A cysteine, set in a helix among lysine, tyrosine and alanine side chains, is the most distinctive residue of the site considered here on an adenine methyltransferase from Chromobacterium. The site is largely helical and mixes small hydrophobic patches with charged groups. The binder is a nanobody of 116 residues, and both chains are numbered sequentially, so nanobody positions do not follow an antibody numbering scheme.

Target sequence: MADLSEQVHFSSKTDEWPTPQELFDQLHAEFGFTLDVCATPENAKCERFFTREQDGLAQDWGRDVVWMNPPFGHQIKLWMAKAYCSSIDGALVVCLVPARTDTRWFHRHALKAAEIRALDKRLRFDGAKAKAPFPAVLVVYKPGENGQCKLSAYKVPGAGGRAHEIKGGE

Starting nanobody: QVQLVESGGGLVQPRGSLRLSCAASGFTSKYLLISWYRQAPGKEREMVSTIFFNSNSKNYSDSVKGRFTISRDNAKNTVYLHMNSLKPEDTAVYYCNAESEDDDPWGQGTQVTVSS

Co-folded model of the target and the binder:
């Protein structure tokens, strides 16, 4: 039942996929994030953050350097549109989202970005025992550079795991 | 389901003005993104302007920035596109599109013609 153990932490009922800390740290070293727009007090990656109750979609993101890991459900299109609009107003927004290049939101919103970075392997989201059952991508909105849509590879940090402790987490 | 009705198109002289309306009904989400698109004959449909229904976030394409203004009237569930300094290249069918959690409907379009 190896395939079953690899799936133990994924549920079709959850849209929340907590950001891997090593990935965030690598991006933070590059971008210097100041605002996390989709957080809880327990998982926030920045000192400034918006919770679900505060509702990041309704907030002004200013000229912050924004980390956005939105719920991976049907609201993604609204988050991507907000990220684009906010970058027109001066924010830099780095989005971690599923690599769903076949969706309307990818074509309408993601392809307007400055960069799209293809991750070089599947992510193990924080708290998961196995890699996600979907590929992810980084979408980077930058004031003045949107529309260039430069595609590049991005190296996901981290080491392979030990089979016993990270059996579902390879 | 969200339904959209556009109105306000017509014939106008260069440097003239028009106001398009997009009346939205049937939405149940507090998050509704309304966009104006336009399509000239033989060209791809292109985004013109976007507004969030329940926030002040909005944007414009480069070709209309400074000439067009998007706004909303929440009491009427209506989004407006105020078009000023119109040019012949603005001639197109203008479409309203909504994005919500469940549905992304289009209106039937309204023709704007800028004559020389």
């Amino acid at each position: 039942m190896a395939d079953l153990s690899e799936q133990v932490h994924f549920s079709s009922k959850t849209d929340e996929w907590p950001t891997p800390q090593e990935l965030f740290d690598q991006l933070h070293a590059e971008f210097g994030f100041t605002l996390d727009v989709c957080a809880t007090p327990e998982n926030a990656k920045c000192e400034r953050f918006f919770t679900r109750e505060q509702d990041g979609l309704a907030q002004d993101w200013g000229r912050d350097v924004v980390w956005m890991n939105p719920p991976f459900g049907h609201q993604i299109k609204l988050w991507m549109a907000k990220a684009y609009c906010s970058s027109i107003d001066g924010a830099l927004v780095v989005c971690l989202v599923p690599a769903r290049t076949d969706t309307r939101w990818f074509h309408r919103h993601a392809l307007k970005a400055a960069e799209i970075r293809a991750l070089d392997k599947r992510l193990r989201f924080d708290g998961a025992k196995a890699k996600a059952p979907f590929p992810a991508v980084l979408v980077v909105y930058k004031p003045g550079e949107n529309g260039q849509c430069k595609l590049s590879a991005y190296k996901v940090p981290g080491a392979g795991g030990r089979a016993h402790e990270i059996k579902g987490g390879e | 389901q969200v339904q959209l009705v556009e109105s306000g198109g017509g014939l106008v002289q260069p440097r003239g003005s028009l106001r398009l309306s997009c009346a939205a009904s049937g939405f149940t989400s507090k998050y509704l993104l309304i966009s104006w698109y336009r399509q000239a004959p033989g060209k791809e449909r292109e985004m013109v302007s976007t507004i969030f229904f329940n926030s002040n976030s909005k944007n414009y394409s480069d070709s209309v920035k400074g000439r067009f203004t998007i706004s909303r009237d929440n009491a009427k569930n209506t989004v407006y596109l105020h078009m000023n300094s119109l040019k012949p290249e603005d001639t197109a069918v203008y479409y309203c599109n909504a994005e919500s959690e469940d549905d992304d409907p289009w209106g039937q379009g309204t023709q704007v013609t800028v004559s020389s």

All structures and outcomes described here are computed, and none is measured. In the starting model, the binder's CDR1 meets target D55, L57, Q75, L78 and A81. CDR2 lies along the helix bearing target A81, K82, Y84 and C85, while the acidic CDR3 faces target K77, R104 and R108. Each mutant is made from, and compared with, the best design so far, called the reference.

The swap D103Q, in CDR3, is predicted to be neutral. Both aspartate and glutamine only graze target K77, so the charge removed apparently contributes little, although binder Y31 also slips off target L78. The starting design remains the reference.

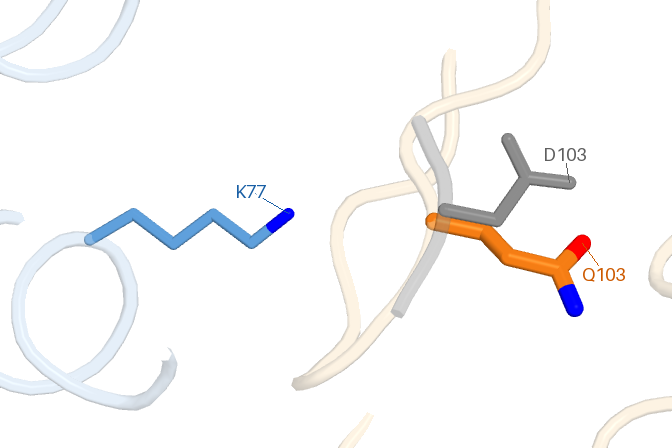
D103Q near target K77, with the old side chain in gray, the new one in orange and target residues in blue. Throughout, dashed lines are the polar contacts of just the one model drawn; some don't hold up in repeat predictions, and the text doesn't count them.

L33V, in CDR1, leaves predicted affinity essentially unchanged. Leucine rests against target A81, the shorter valine against target L78, and binder S55 gains a contact with target A58. One small hydrophobic contact seems to stand in for another, and the swap is not kept.

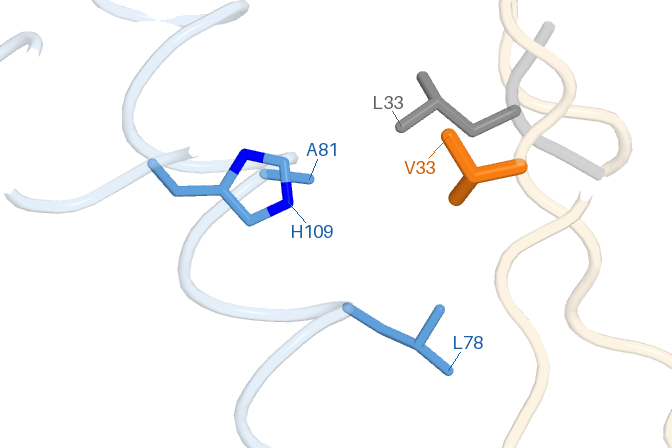
L33V with target L78, A81 and H109.

With D104I, in CDR3, the modelled interaction gets weaker. Aspartate forms salt bridges with target K77 and R104, whereas isoleucine finds no stable partner. Binder D103 takes over those bridges, but binder N97 loses its hydrogen bond to target R108 and binder N59 leaves target C85. A neighboring acid evidently cannot fully compensate for a hydrocarbon facing this basic patch, and D104 stays.

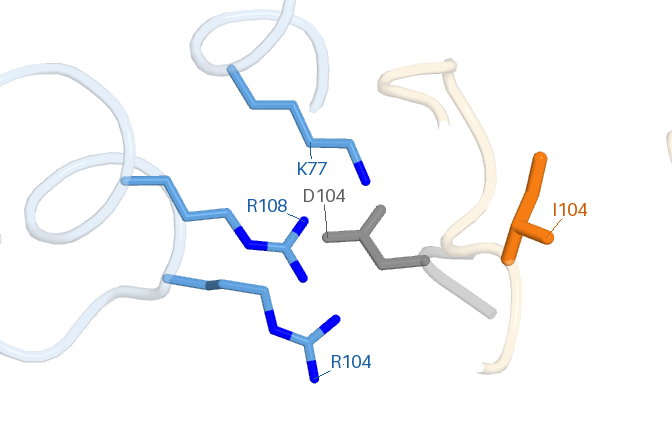
D104I with target K77, R104 and R108.

S57H, in CDR2, is predicted to be deleterious. Histidine keeps the serine's hydrogen bond to target K82, adds one to target D89 and lies against K82 and C85, while binder L33 loses target A81. The ring may be awkward to accommodate, but the richer contacts do not themselves explain the result. The reference is unchanged.

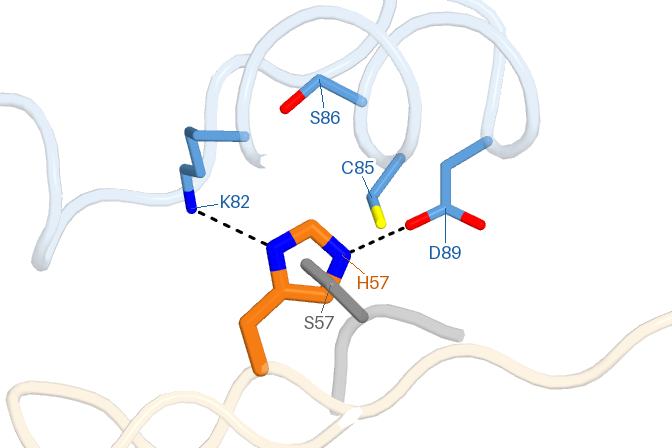
S57H with target K82, C85, S86 and D89.

For F52L, also in CDR2, predicted affinity is higher. Phenylalanine sits against target A81 and K82, and leucine against L78 and K82. Binder E101 also gains a backbone hydrogen bond with target H74. A smaller, more flexible hydrophobe plausibly fits this helical surface better than a rigid ring. This mutant becomes the reference.

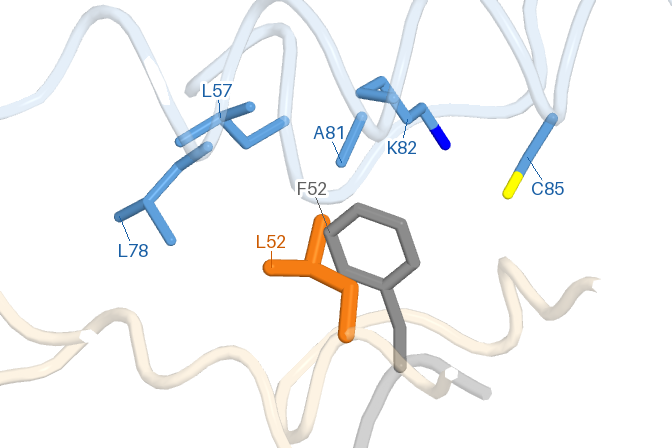
F52L with target L57, L78, A81, K82 and C85.

Y31R, in CDR1, is predicted to strengthen binding. Tyrosine hydrogen-bonds to target D55 and leans on D55 and L57. Arginine instead forms a salt bridge with D55 and a hydrogen bond to target Q75. Binder K30 gives up its own bridge to D55 and binder E101 its bond to H74, while binder L52 and S55 gain target A81 and A58, respectively. The likely advantage is a long cation that serves an acid and an amide at once. R31 joins L52 in the reference.

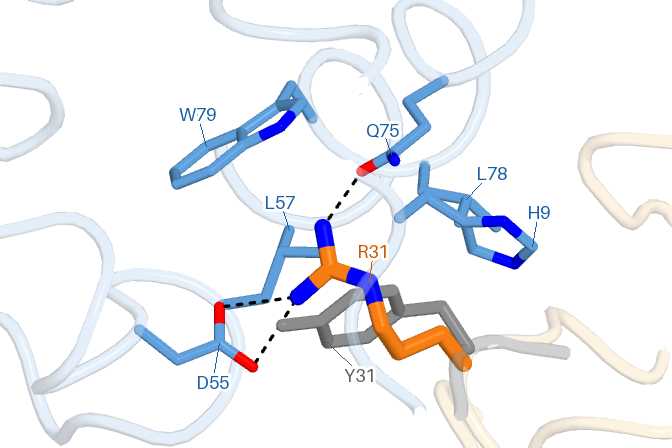
Y31R with target H9, D55, L57, Q75, L78 and W79.

Combining R31I, L33Y and K58F gives a large predicted loss. The mutant cannot be placed on the target with confidence, so its contacts are unknown. Isoleucine cannot reproduce the arginine's bonds to target D55 and Q75, tyrosine adds bulk where leucine meets target A81, and phenylalanine replaces a CDR2 lysine that only brushes target C85. No single swap can be blamed, and none is kept.

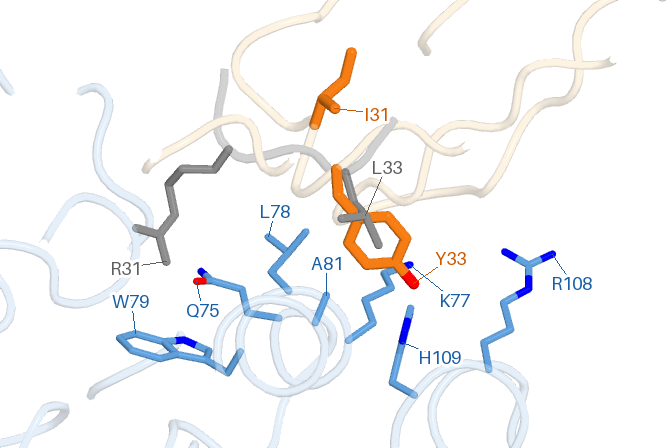
L33Y and R31I, laid onto the reference pose, with target Q75, K77, L78, W79, A81, R108 and H109.

S57N makes no appreciable difference to predicted affinity. Asparagine retains the serine's hydrogen bond to target K82 and its contact with C85, and also reaches target D89. Meanwhile binder L33 moves from target A81 to L78, and binder S55 loses a hydrogen bond to the backbone of target L57. These changes may cancel, and the reference stands. Histidine makes much the same contacts in an earlier background and fares worse, which may reflect its bulk.

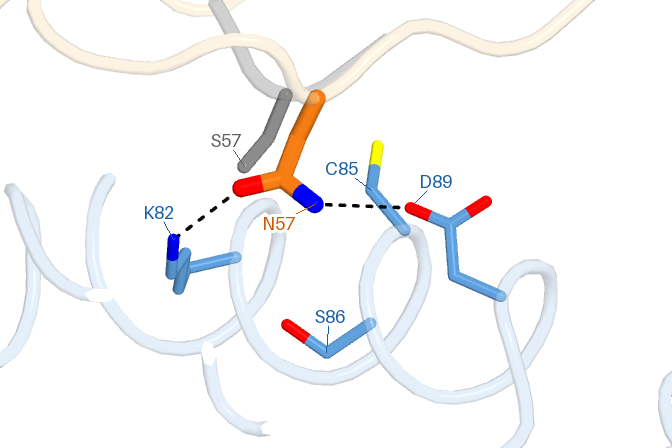
S57N with target K82, C85, S86 and D89.

Together, L33F, N59S and D104E make the modelled interaction much weaker. Phenylalanine extends from target A81 to L78 and H109, and glutamate adds target R108 to the salt bridges with K77 and R104. In CDR2, serine keeps target C85 but loses Y84, and binder S55 releases the target L57 backbone. The longer side chains may push the binder out of register, although the contacts give no clear cause. The mutant is discarded.

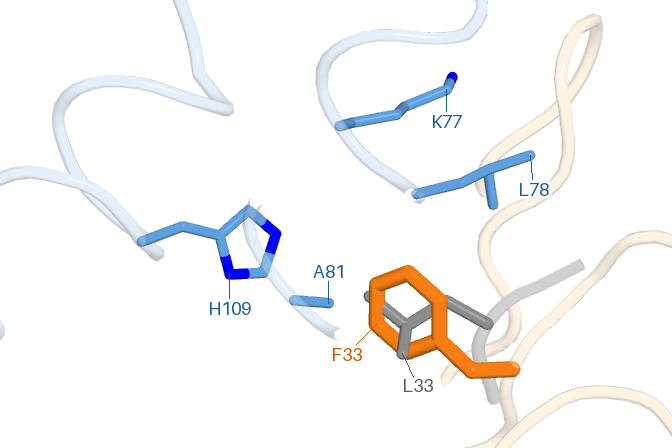
L33F with target K77, L78, A81 and H109.

The mutant carrying R31N, L33Y and S55F has much lower predicted affinity. Its placement is too uncertain for contacts to be assigned. Asparagine lacks the charge and reach that arginine offers target D55, and rings replace both the leucine at target A81 and the small CDR2 serine that bonds to the target L57 backbone. Any of these could contribute, and the reference is retained.

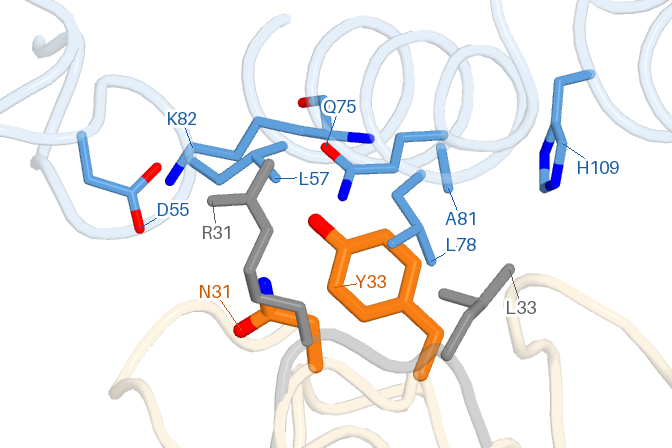
L33Y and R31N with target D55, L57, Q75, L78, A81, K82 and H109.

R31Y, L33M and S55T are jointly predicted to weaken binding greatly. The restored tyrosine touches target L78 but makes neither of the arginine's bonds to D55 and Q75. Methionine still meets target A81, and threonine keeps target A58 without the hydrogen bond to L57. Binder L52, S57 and N59 lose target A81, C85 and Y84, respectively. Given the single swap at binder position 31, removing arginine probably accounts for part of the loss. Nothing is carried forward.

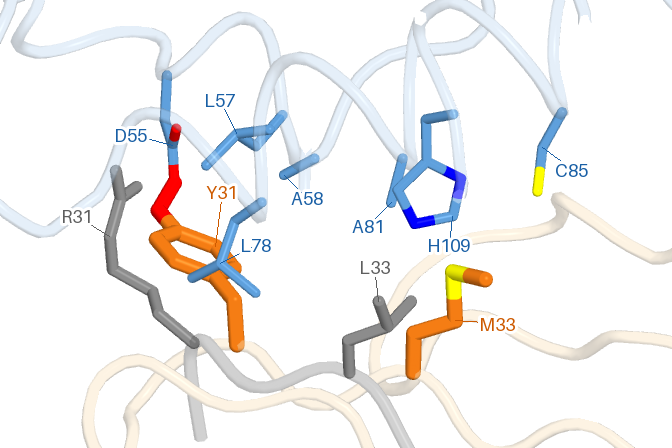
R31Y and L33M with target D55, L57, A58, L78, A81, C85 and H109.

Predicted affinity holds about level with N54T, in CDR2. Asparagine only skims target D55, L57 and A58, whereas threonine, with its methyl group, settles against L57 and A58. Binder L52 loses target A81, perhaps offsetting this, and the reference stays as it is.

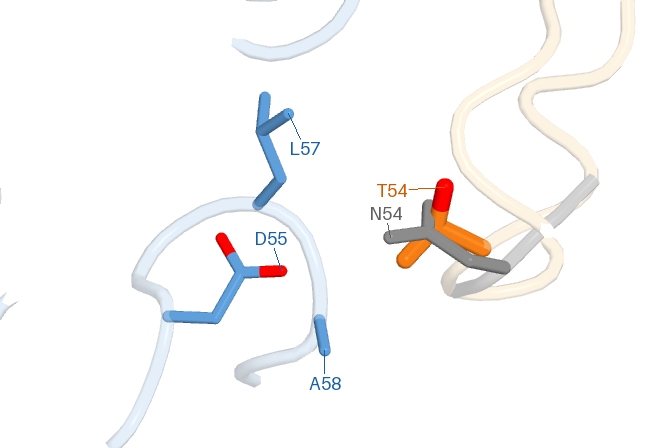
N54T with target D55, L57 and A58.

K58T is predicted to weaken binding. Neither lysine nor threonine makes more than glancing contact with target C85, so the effect is probably indirect. Binder S55 loses its hydrogen bond to the target L57 backbone, suggesting a shift in CDR2, although S57N loses the same bond without a net penalty. The mutant is set aside.

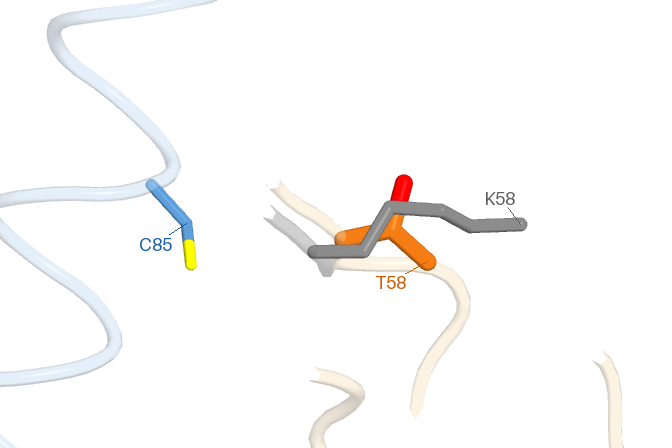
K58T with target C85.

N54T, S57N and K58T in combination give a predicted gain. Binder T54 now both lies against target L57 and hydrogen-bonds to its backbone, while binder S55 lets go of L57 and A58. Binder N57 bonds to target K82 and D89 and rests on C85, binder T58 remains peripheral, and binder L33 loses target A81. None of these swaps helps alone, so they appear to cooperate, possibly because T54 supplies the backbone bond that S57N and K58T each cost. All three enter the reference.

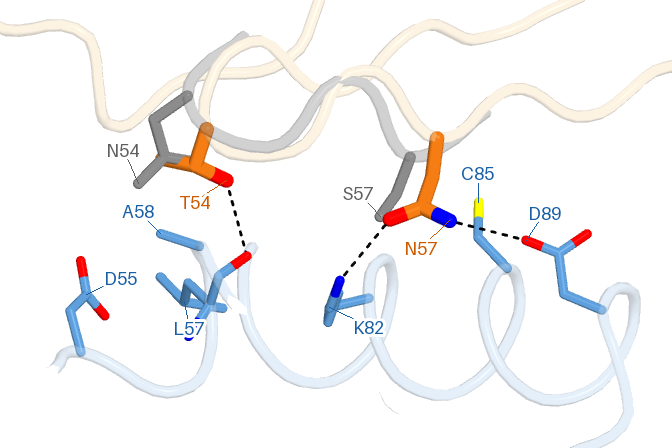
S57N and N54T with target D55, L57, A58, K82, C85 and D89.

L32F, in CDR1, is predicted to be neutral. Leucine and phenylalanine alike sit at the margin of target L78, so the added bulk seems to find nothing to engage. The reference keeps leucine.

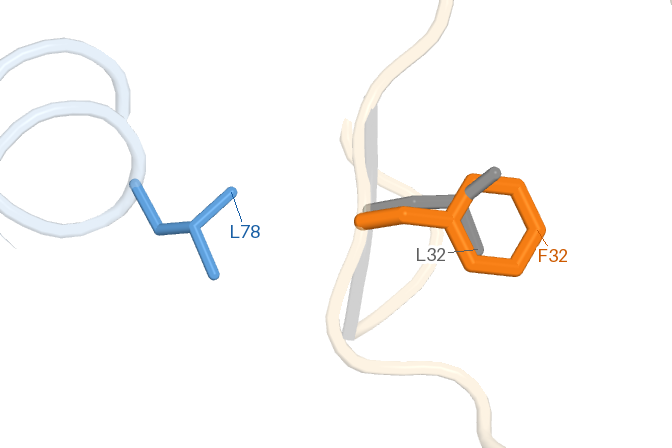
L32F with target L78.

With N59S alone, the modelled interaction is about as strong as before. Serine keeps target Y84 and gives up C85, while binder M47, S55 and E101 pick up target K112, A58 and H74, respectively. The swap is not adopted. Its tolerance here suggests that it is not the main cause of the earlier loss alongside L33F and D104E, although the background differs.

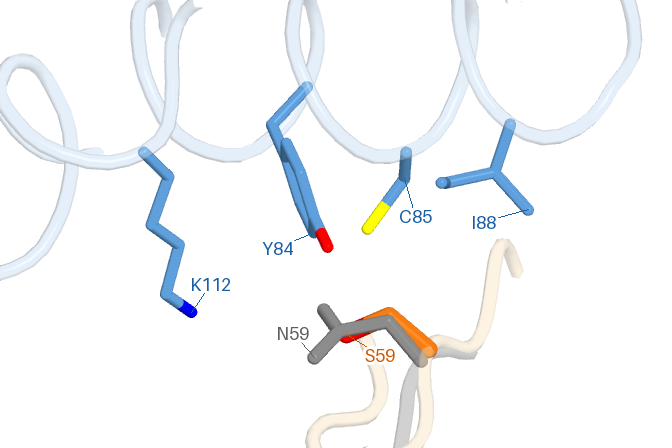
N59S with target Y84, C85, I88 and K112.

The set K30N, T54N and N57T is predicted to be strongly deleterious. Binder position 30 has no stable target contact with either side chain. Asparagine at 54 forfeits the packing and backbone bond at target L57, and threonine at 57 keeps target K82 and C85 but no longer reaches D89. New hydrophobic contacts from binder L33, L52 and S55 do not make up the difference. Undoing the CDR2 arrangement while keeping T58 is a plausible cause, though an effect of K30N cannot be excluded. The reference stands.

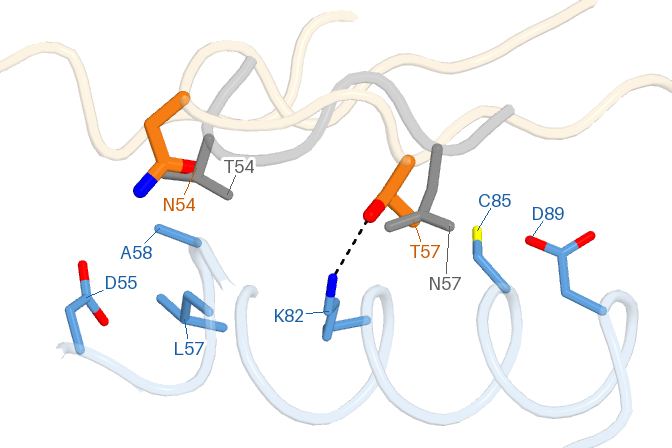
N57T and T54N with target D55, L57, A58, K82, C85 and D89.

The best design overall carries Y31R, F52L, N54T, S57N and K58T. Its predicted affinity is much higher than that of the starting nanobody, and its interface is modelled with confidence.

Final nanobody: QVQLVESGGGLVQPRGSLRLSCAASGFTSKRLLISWYRQAPGKEREMVSTILFTSNNTNYSDSVKGRFTISRDNAKNTVYLHMNSLKPEDTAVYYCNAESEDDDPWGQGTQVTVSS

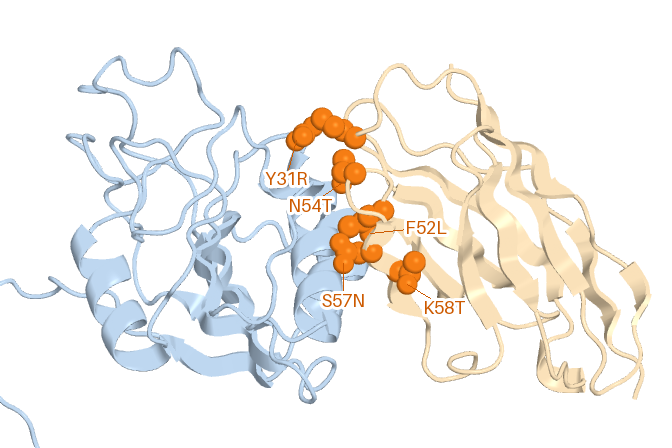
The final complex, with the target in pale blue, the binder in pale orange and side chains that differ from the start as orange spheres.

For this target, the predictions favor complementary charges around a compact hydrophobic center. Binder position 31 is best served by arginine, reaching target D55 and Q75. An acid at binder 104 pairs with target K77. Binder E99 forms a salt bridge with target R108, supported by hydrogen bonds from binder N97 and framework Y37, although these three positions are not varied. In the center, aliphatic side chains suit target L78, A81 and K82, with leucine at binder 52 and leucine or valine at 33. In CDR2, threonine at 54 engages target L57 and asparagine at 57 links target K82 and D89, and both are favored as a set with T58. Binder positions 32, 59 and 103 tolerate the swaps tried singly there.

The predictions argue against giving up R31, placing a hydrophobe at 104, using histidine at 57 or introducing T58 alone. Aromatic residues at 33 also warrant caution, although they appear only alongside other swaps. Additional contacts are not enough to raise predicted affinity, and neighboring CDR2 swaps are best judged together.